The target is a DUF7716 domain-containing protein from Sorangium cellulosum.

Target sequence: MAKLLDLITNIDQLDREDVICAKPEWHPDSEARVFRLTEDCRVPDEATSLGYKYFLEVDIIRQVLEEFRSRPDASINEKCERIIHYATYDA

Starting nanobody, numbered sequentially along the chain: QVQLVESGGGLVQAGDSLRLSCAASGRTSNIYNMGWFRQALGKEREFVAVILGPLGRTYYTDSVKGRFTISRDNAKNTVYLQMNSLKPEDTAVYYCARRLPGGPDNPEDEEEYDYWGQGTQVTVSS

Predicted structure:
Amino acid sequence: MAKLLDLITNIDQLDREDVICAKPEWHPDSEARVFRLTEDCRVPDEATSLGYKYFLEVDIIRQVLEEFRSRPDASINEKCERIIHYATYDA
Amino acid sequence: QVQLVESGGGLVQAGDSLRLSCAASGRTSNIYNMGWFRQALGKEREFVAVILGPLGRTYYTDSVKGRFTISRDNAKNTVYLQMNSLKPEDTAVYYCARRLPGGPDNPEDEEEYDYWGQGTQVTVSS
Repeated sequence: MAKLLDLITNIDQLDREDVICAKPEWHPDSEARVFRLTEDCRVPDEATSLGYKYFLEVDIIRQVLEEFRSRPDASINEKCERIIHYATYDA
Repeated sequence: QVQLVESGGGLVQAGDSLRLSCAASGRTSNIYNMGWFRQALGKEREFVAVILGPLGRTYYTDSVKGRFTISRDNAKNTVYLQMNSLKPEDTAVYYCARRLPGGPDNPEDEEEYDYWGQGTQVTVSS
């Protein structure tokens, strides 16, 4: 069982075509998994039946993390909270 | 909050083409997860097309596949619906829609979208 924090820590190992889904309410310790959207762009029933919700695409998370290139001292928790904020407010 | 404004509707004849625009404004920094829906007079609103993610995955309802194309211009915060080979049954008010937070689990389900435009009328005469 992976946490959202763990997936974000290892984001560079994930496929850019994949989507992270996480069980609400979202926080760094939320249960999270990586899924590929179906051909009709749905989160797979396997995921939704277990309570996972569409969080963010891997590629978007990488883009948001670019903000921290100028802040090499930022903690993984700070990065994760920024990602969660982005997913929630699109900012 | 996000505001969505559709434009580009009008009266055309069967076989014509038309391009709809959906301009997004407000606090959104991107338009990666956007859908189009339509509602004909006396009918329920139905899914038309979706574009998801930075890679631009698309999906279309069967009746428009091969005729309609969803696209976007991130620099203009605008999503487009190019409608070719229009038919009288395409007559409807067209709406663009967006979900936040995150993306929709099922992009065809209108209840997953929180932000809607006011709509633009497309009328296709035979």

All structures and binding effects described here are computed, and none has been measured.

## Candidate 1: P54V

Q: What does P54V do in the binder's CDR2?

A: Predicted binding is essentially unchanged. Pro54 rests against the target's Glu57, Asp59 and Ile60. Valine still reaches the latter two, and its backbone, which has the NH that proline lacks, hydrogen-bonds to Glu57. Backbone bonds from the binder's Gly53 and Gly102 disappear, however, so gains and losses may cancel. The starting design remains the running best.

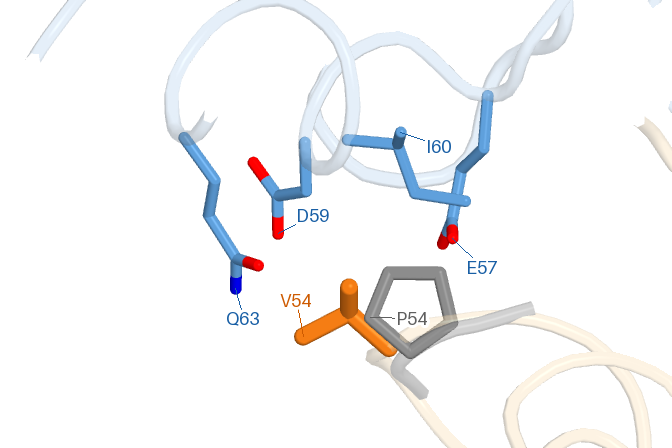
P54V, with the old side chain in gray, the new one in orange, and the target's Glu57, Asp59, Ile60 and Gln63 in blue. The close-ups each come from a single predicted structure, whose polar contacts are dashed; the text follows the consensus of the predictions, so the two can differ.

## Candidate 2: N106Y

Q: How does the CDR3 mutation N106Y fare?

A: Predicted affinity stays about level. Asn106 lies against the target's Arg42. The longer tyrosine keeps that contact and reaches the target's helical Thr48, touching it and hydrogen-bonding to it. There is room for a ring here, but the added contacts bring no clear benefit, and the mutation is not kept.

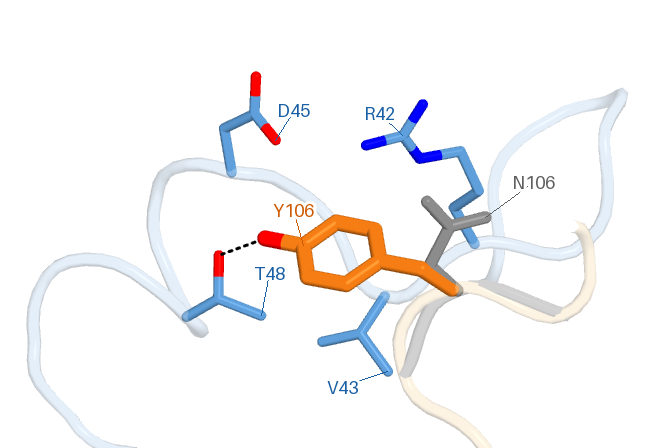
N106Y beside the target's Arg42, Val43, Asp45 and Thr48.

## Candidate 3: G102A and G103W

Q: What if G102A and G103W replace adjacent glycines in CDR3?

A: Predicted binding is greatly reduced, and the binder cannot be placed reliably. Gly102 had a backbone hydrogen bond with the target's Ala87, while Gly103 grazed the target's Tyr54 and Phe55. Glycine permits tight turns and close approach, so added side chains may distort or crowd the loop. Either mutation could be responsible, and both are dropped.

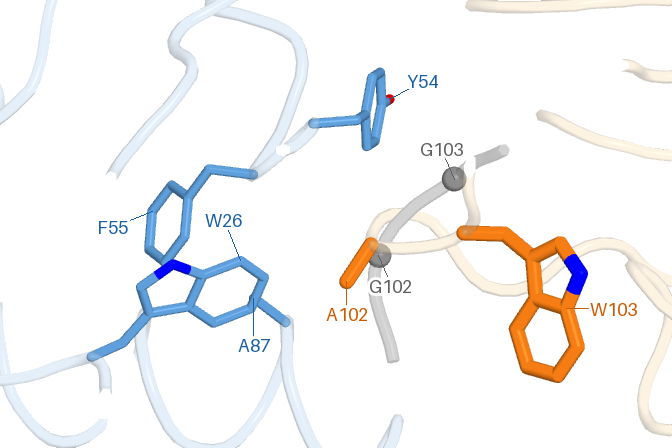
G102A and G103W near the target's Trp26, Tyr54, Phe55 and Ala87.

## Candidate 4: G53N

Q: What comes of giving CDR2 another side chain with G53N?

A: This candidate is a poorer predicted binder. Gly53 hydrogen-bonds through its backbone to the target's Glu57. Asparagine leans against Glu57 and Ile60 without making that bond, and the binder's Ser29 also lets go of the target's Asp90. The extra bulk probably disturbs the loop's seating, and glycine stays.

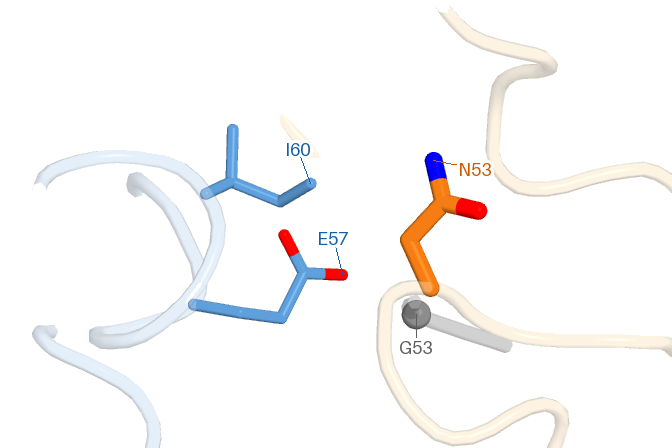
G53N next to the target's Glu57 and Ile60.

## Candidate 5: T28V

Q: Does it matter when T28V turns a CDR1 hydroxyl into a methyl?

A: Predicted binding is about the same. Thr28 hydrogen-bonds to the target's Asp90, whereas valine makes no lasting contact. The binder's Asn30 loses its bond to Asp90 too, and the backbone bonds from Gly53 and Gly102 lapse. These bonds seem to count for little here. The running best stands.

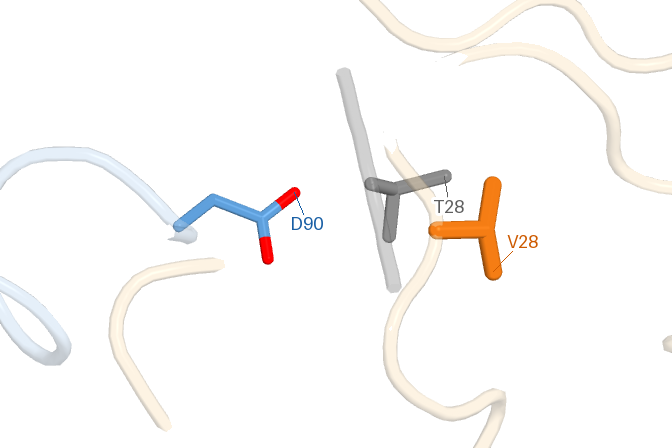
T28V with the target's Asp90.

## Candidate 6: R27S and Y59P

Q: What happens with R27S in CDR1 and Y59P in CDR2?

A: The pair comes out far behind in the prediction, with no trustworthy complex. Arg27 only brushed the target's C-terminal residues, while Tyr59 lay against the target's Asp40 and Cys41. Proline removes that ring and constrains the backbone, making it the likelier cause, although this candidate cannot separate the mutations. Neither is kept.

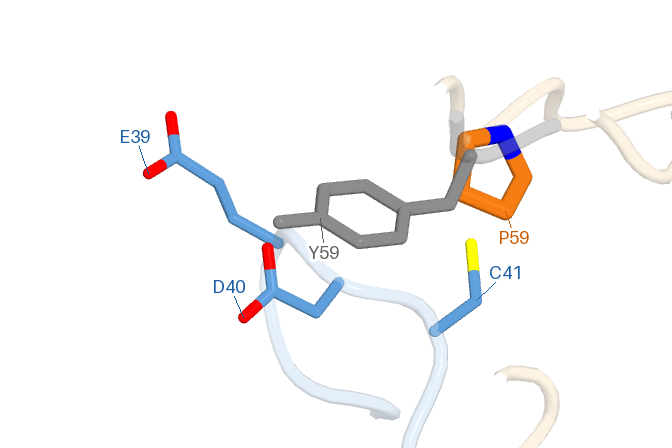
Y59P near the target's Glu39, Asp40 and Cys41.

## Candidate 7: R57W

Q: How does R57W, a large ring in place of a charge, affect CDR2?

A: Predicted affinity decreases sharply, and the binding geometry becomes uncertain. Arg57 hydrogen-bonded to the backbone of the target's Glu17 and lay along Leu37, despite the positive Arg36 nearby. Tryptophan removes that possible repulsion, but its rigid ring probably cannot match arginine's reach and hydrogen bonding. Arginine stays.

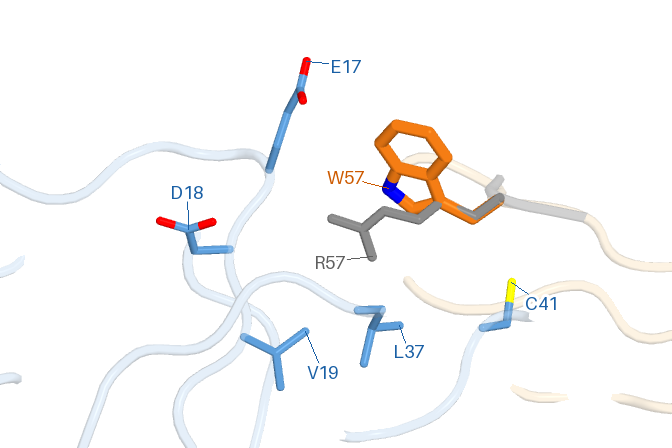
R57W, laid onto the earlier design's pose, with the target's Glu17, Asp18, Val19, Leu37 and Cys41.

## Candidate 8: P54L

Q: What does P54L do at the position where valine was tried?

A: Predicted binding is improved. Leucine keeps proline's contact with the target's Asp59, and the backbones of both Leu54 and the binder's Leu55 now hydrogen-bond to the target's Glu57. The binder's Pro101 gains contact with the target's Tyr86 and Ala87, while Ser29 and Asn30 in CDR1 lose hydrogen bonds. Valine also bonded to Glu57, so removing proline is not the whole explanation. Leucine may seat the loop better, allowing its neighbour to bond as well. This becomes the running best.

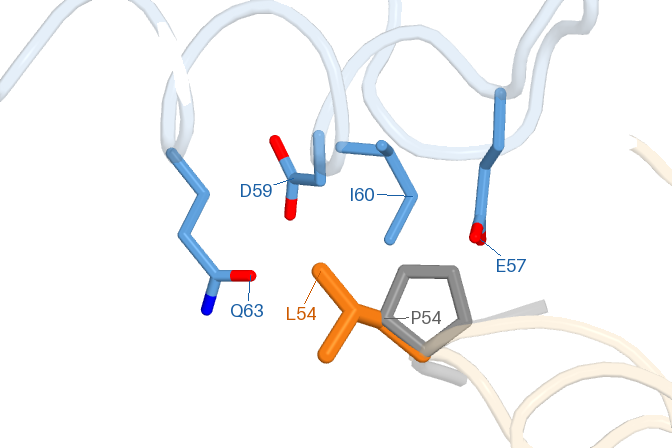
P54L among the target's Glu57, Asp59, Ile60 and Gln63.

## Candidate 9: Y59F and D105F

Q: With Leu54 in place, what follows from Y59F in CDR2 and D105F in CDR3?

A: This candidate is far inferior by the score and has no dependable placement. Tyr59, which covered the target's Asp40 and Cys41, loses only its hydroxyl. Asp105 had a salt bridge to the target's Lys53, hydrogen bonds to the backbones of Val43 and Tyr54, and contact with Thr48. Phenylalanine cannot supply that charge or side-chain bonding, so D105F is the stronger suspect, though it is not tested alone. Both are discarded.

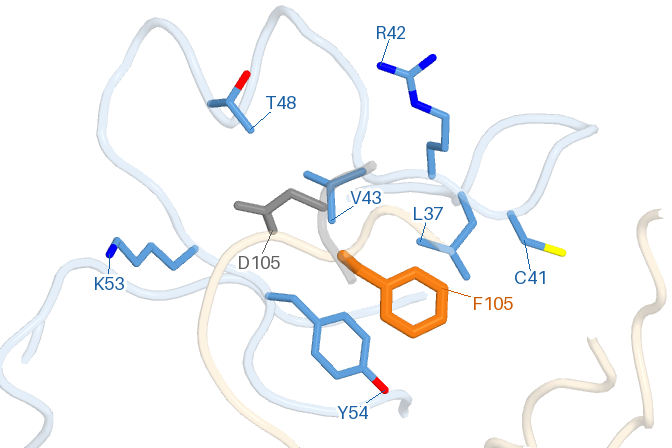
D105F with the target's Cys41, Arg42, Val43, Thr48, Lys53 and Tyr54.

## Candidate 10: N33K

Q: What is the effect of adding a positive charge to CDR1 with N33K?

A: Predicted affinity drops steeply. Asn33 had no consistent contact, and lysine only skims the target's Asp90. The binder's Asn30 and Arg98 gain bonds to Asp90, but Leu54 and Leu55 lose theirs to the target's Glu57. The long side chain may displace the surrounding loops, though the contacts do not fully explain so large a loss. Asn33 is retained.

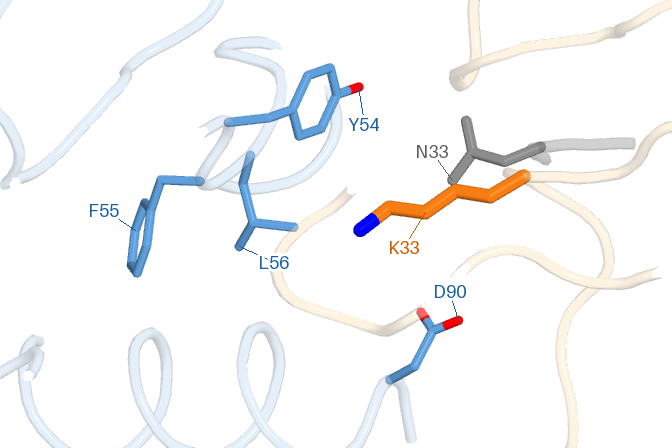
N33K near the target's Tyr54, Phe55, Leu56 and Asp90.

## Candidate 11: Y32R

Q: And if the charge goes next door, with Y32R?

A: The prediction is roughly a tie. Tyr32 touches the target's Ile60 and hydrogen-bonds to Gln63. Arginine keeps the Ile60 contact and trades the hydrogen bond for salt bridges to the target's Glu57 and Asp90. Meanwhile the binder's Leu54 and Leu55 lose their bonds to Glu57, which may offset the charge pairing. The running best keeps tyrosine.

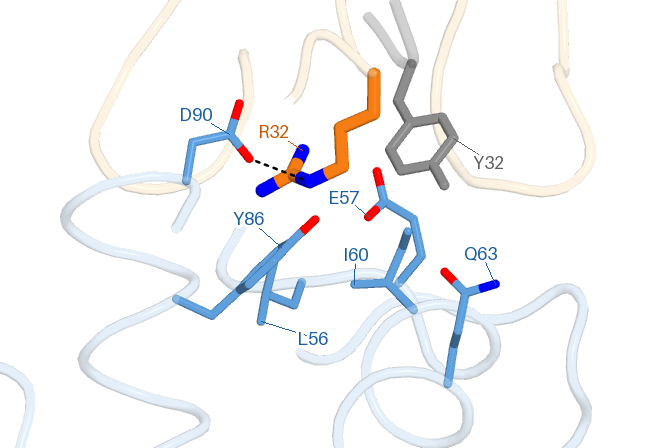
Y32R with the target's Glu57, Ile60, Gln63, Tyr86 and Asp90.

## Candidate 12: Y59K

Q: What does Y59K do on its own in CDR2?

A: It gives a much poorer predicted binder, with no credible docked structure. Lysine might seem suited to the target's acidic Glu39 and Asp40, but it lacks the flat ring that lay against Asp40 and Cys41. Shape may matter more than charge here, and Tyr59 stays.

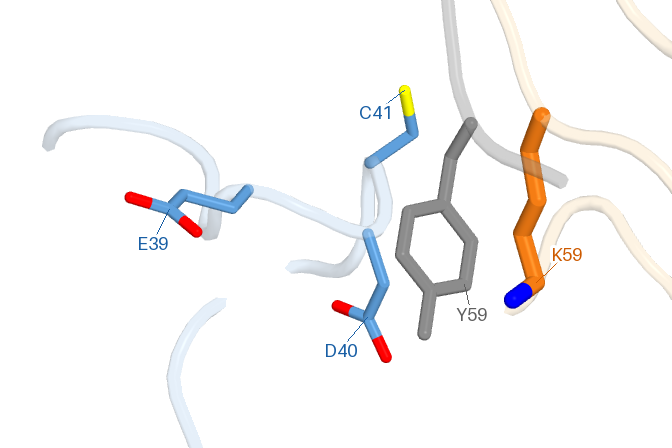
Y59K beside the target's Glu39, Asp40 and Cys41.

## Candidate 13: P107A

Q: How does CDR3 respond to P107A?

A: Predicted binding is strongly reduced, and the model no longer settles on a complex. Pro107 sat against the target's Cys41 and Arg42. Alanine offers less surface and frees the backbone, perhaps unsettling the stretch that also carries the binder's Asp105. Proline remains.

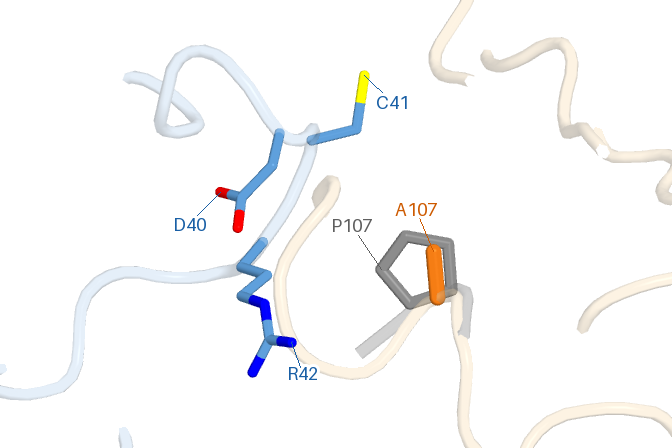
P107A, laid onto the earlier design's pose, with the target's Asp40, Cys41 and Arg42.

## Candidate 14: R27Y and T28V

Q: What happens when R27Y joins T28V in CDR1?

A: Predicted affinity is effectively unchanged. In the running best, Arg27 hydrogen-bonds to the backbone of the target's Tyr89 and Asp90, and Thr28 bonds to Asp90. Neither replacement holds a contact, but the binder's Ser29 and Asn30 pick up bonds to the target's Asp90 and Tyr86, respectively. The polar contacts along this edge appear interchangeable. The pair is not adopted.

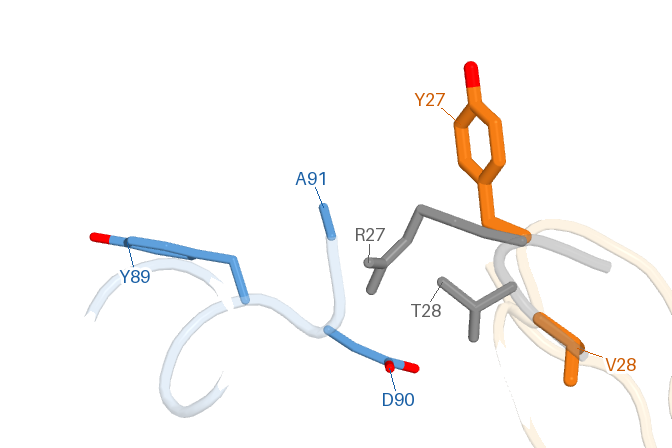
R27Y and T28V by the target's Tyr89, Asp90 and Ala91.

## Candidate 15: L52I and L100G

Q: What results from L52I in CDR2 together with L100G in CDR3?

A: This candidate comes out far ahead in the prediction. Isoleucine touches the target's Cys41, as leucine did. Leu100 pressed against the target's Asp90, which glycine scarcely reaches. The binder's Arg98 now forms a salt bridge with Asp90, and Pro101 meets the target's Leu56. Removing a greasy side chain from beside a carboxylate may let CDR3 settle, and isoleucine may fit better, but neither mutation is tested alone. Both enter the running best.

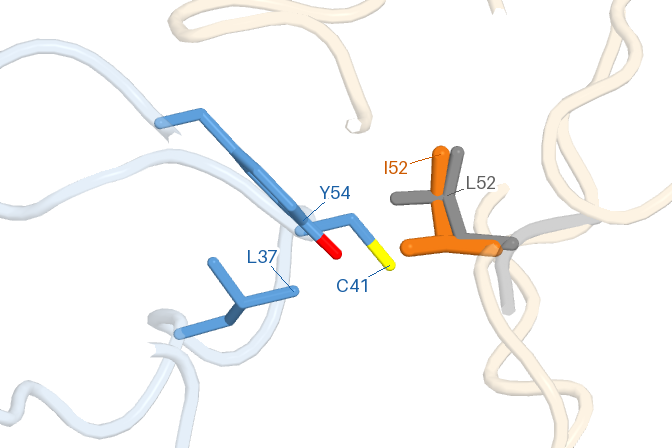
L52I with the target's Leu37, Cys41 and Tyr54.

## Candidate 16: R57F and G103Q

Q: On this background, how do R57F in CDR2 and G103Q in CDR3 fare?

A: Predicted affinity decreases greatly, leaving the binder's position in doubt. Arg57 had both a salt bridge to the target's Glu17 and a bond to its backbone, and phenylalanine's ring can make neither. Gly103 lightly touched the target's Tyr54, where glutamine may be too large. The result echoes R57W, but either mutation could contribute. Both are left out.

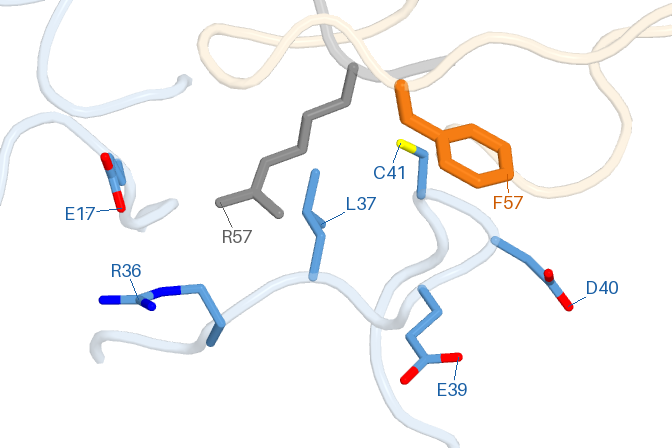
R57F near the target's Glu17, Arg36, Leu37 and Cys41.

## Candidate 17: G53N and L55N

Q: What does CDR2 make of G53N combined with L55N?

A: The pair is inferior by the score. Gly53 was only just touching the target's Glu57; asparagine rests against it and hydrogen-bonds to the target's Tyr54. Leu55 lay against the target's Arg16 and Glu17 and bonded through its backbone to Glu57, whereas Asn55 has just a hydrogen bond to Arg16. The binder's Arg57 gains bonds to the backbone of the target's Leu37 and Thr38. The new polar contacts apparently do not repay what is lost. G53N was unfavorable alone, so the share due to L55N is unclear. Neither is kept.

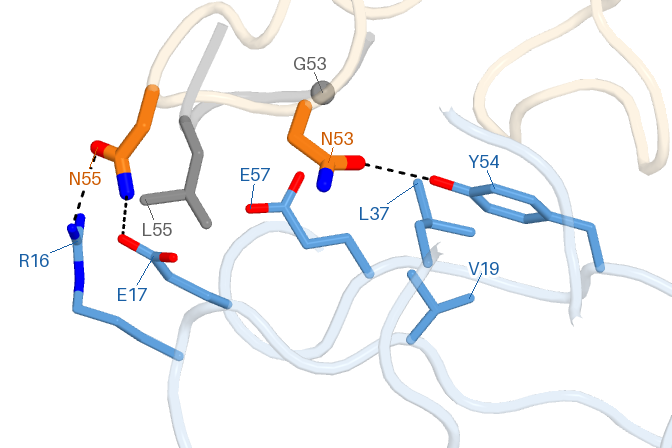
G53N and L55N with the target's Arg16, Glu17, Tyr54 and Glu57.

## The final design

The overall best is candidate 15, carrying L52I, P54L and L100G. It is a far better predicted binder than the starting design, and its interface is modelled with confidence.

Final sequence: QVQLVESGGGLVQAGDSLRLSCAASGRTSNIYNMGWFRQALGKEREFVAVIIGLLGRTYYTDSVKGRFTISRDNAKNTVYLQMNSLKPEDTAVYYCARRGPGGPDNPEDEEEYDYWGQGTQVTVSS

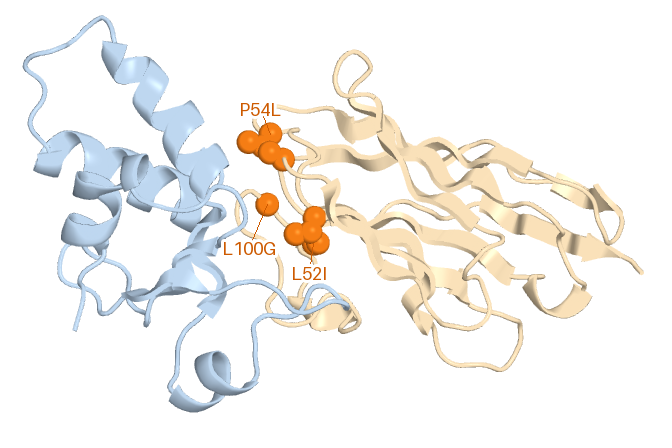
The final complex, with the target in pale blue, the binder in pale orange, and the side chains changed by L52I, P54L and L100G as orange spheres.

## What this target wants

The predictions favor close-fitting, largely nonpolar contact around the target's Cys41, supplied by the binder's Val50, Ile52, Tyr59 and Pro107. At the target's Glu57, they favor backbone hydrogen bonds from Leu54 and Leu55, with a small glycine at binder position 53. Leu54 also covers the helix bearing the target's Asp59, Ile60 and Gln63.

The favored charge pairs are binder Arg57 with target Glu17, binder Asp105 with target Lys53, and binder Arg98 with target Asp90. In CDR3, the best design has glycines at 100, 102 and 103 around Pro101, although these glycines are only ever tested in paired mutations.

The predictions argue against aromatic rings at binder position 57, lysine at 33 or 59, asparagine at 53 and alanine at 107, and probably against bulk at 103 or 105. Binder positions 27, 28, 32 and 106 tolerate the substitutions tried, but an extra hydrogen bond or salt bridge does not by itself raise predicted affinity.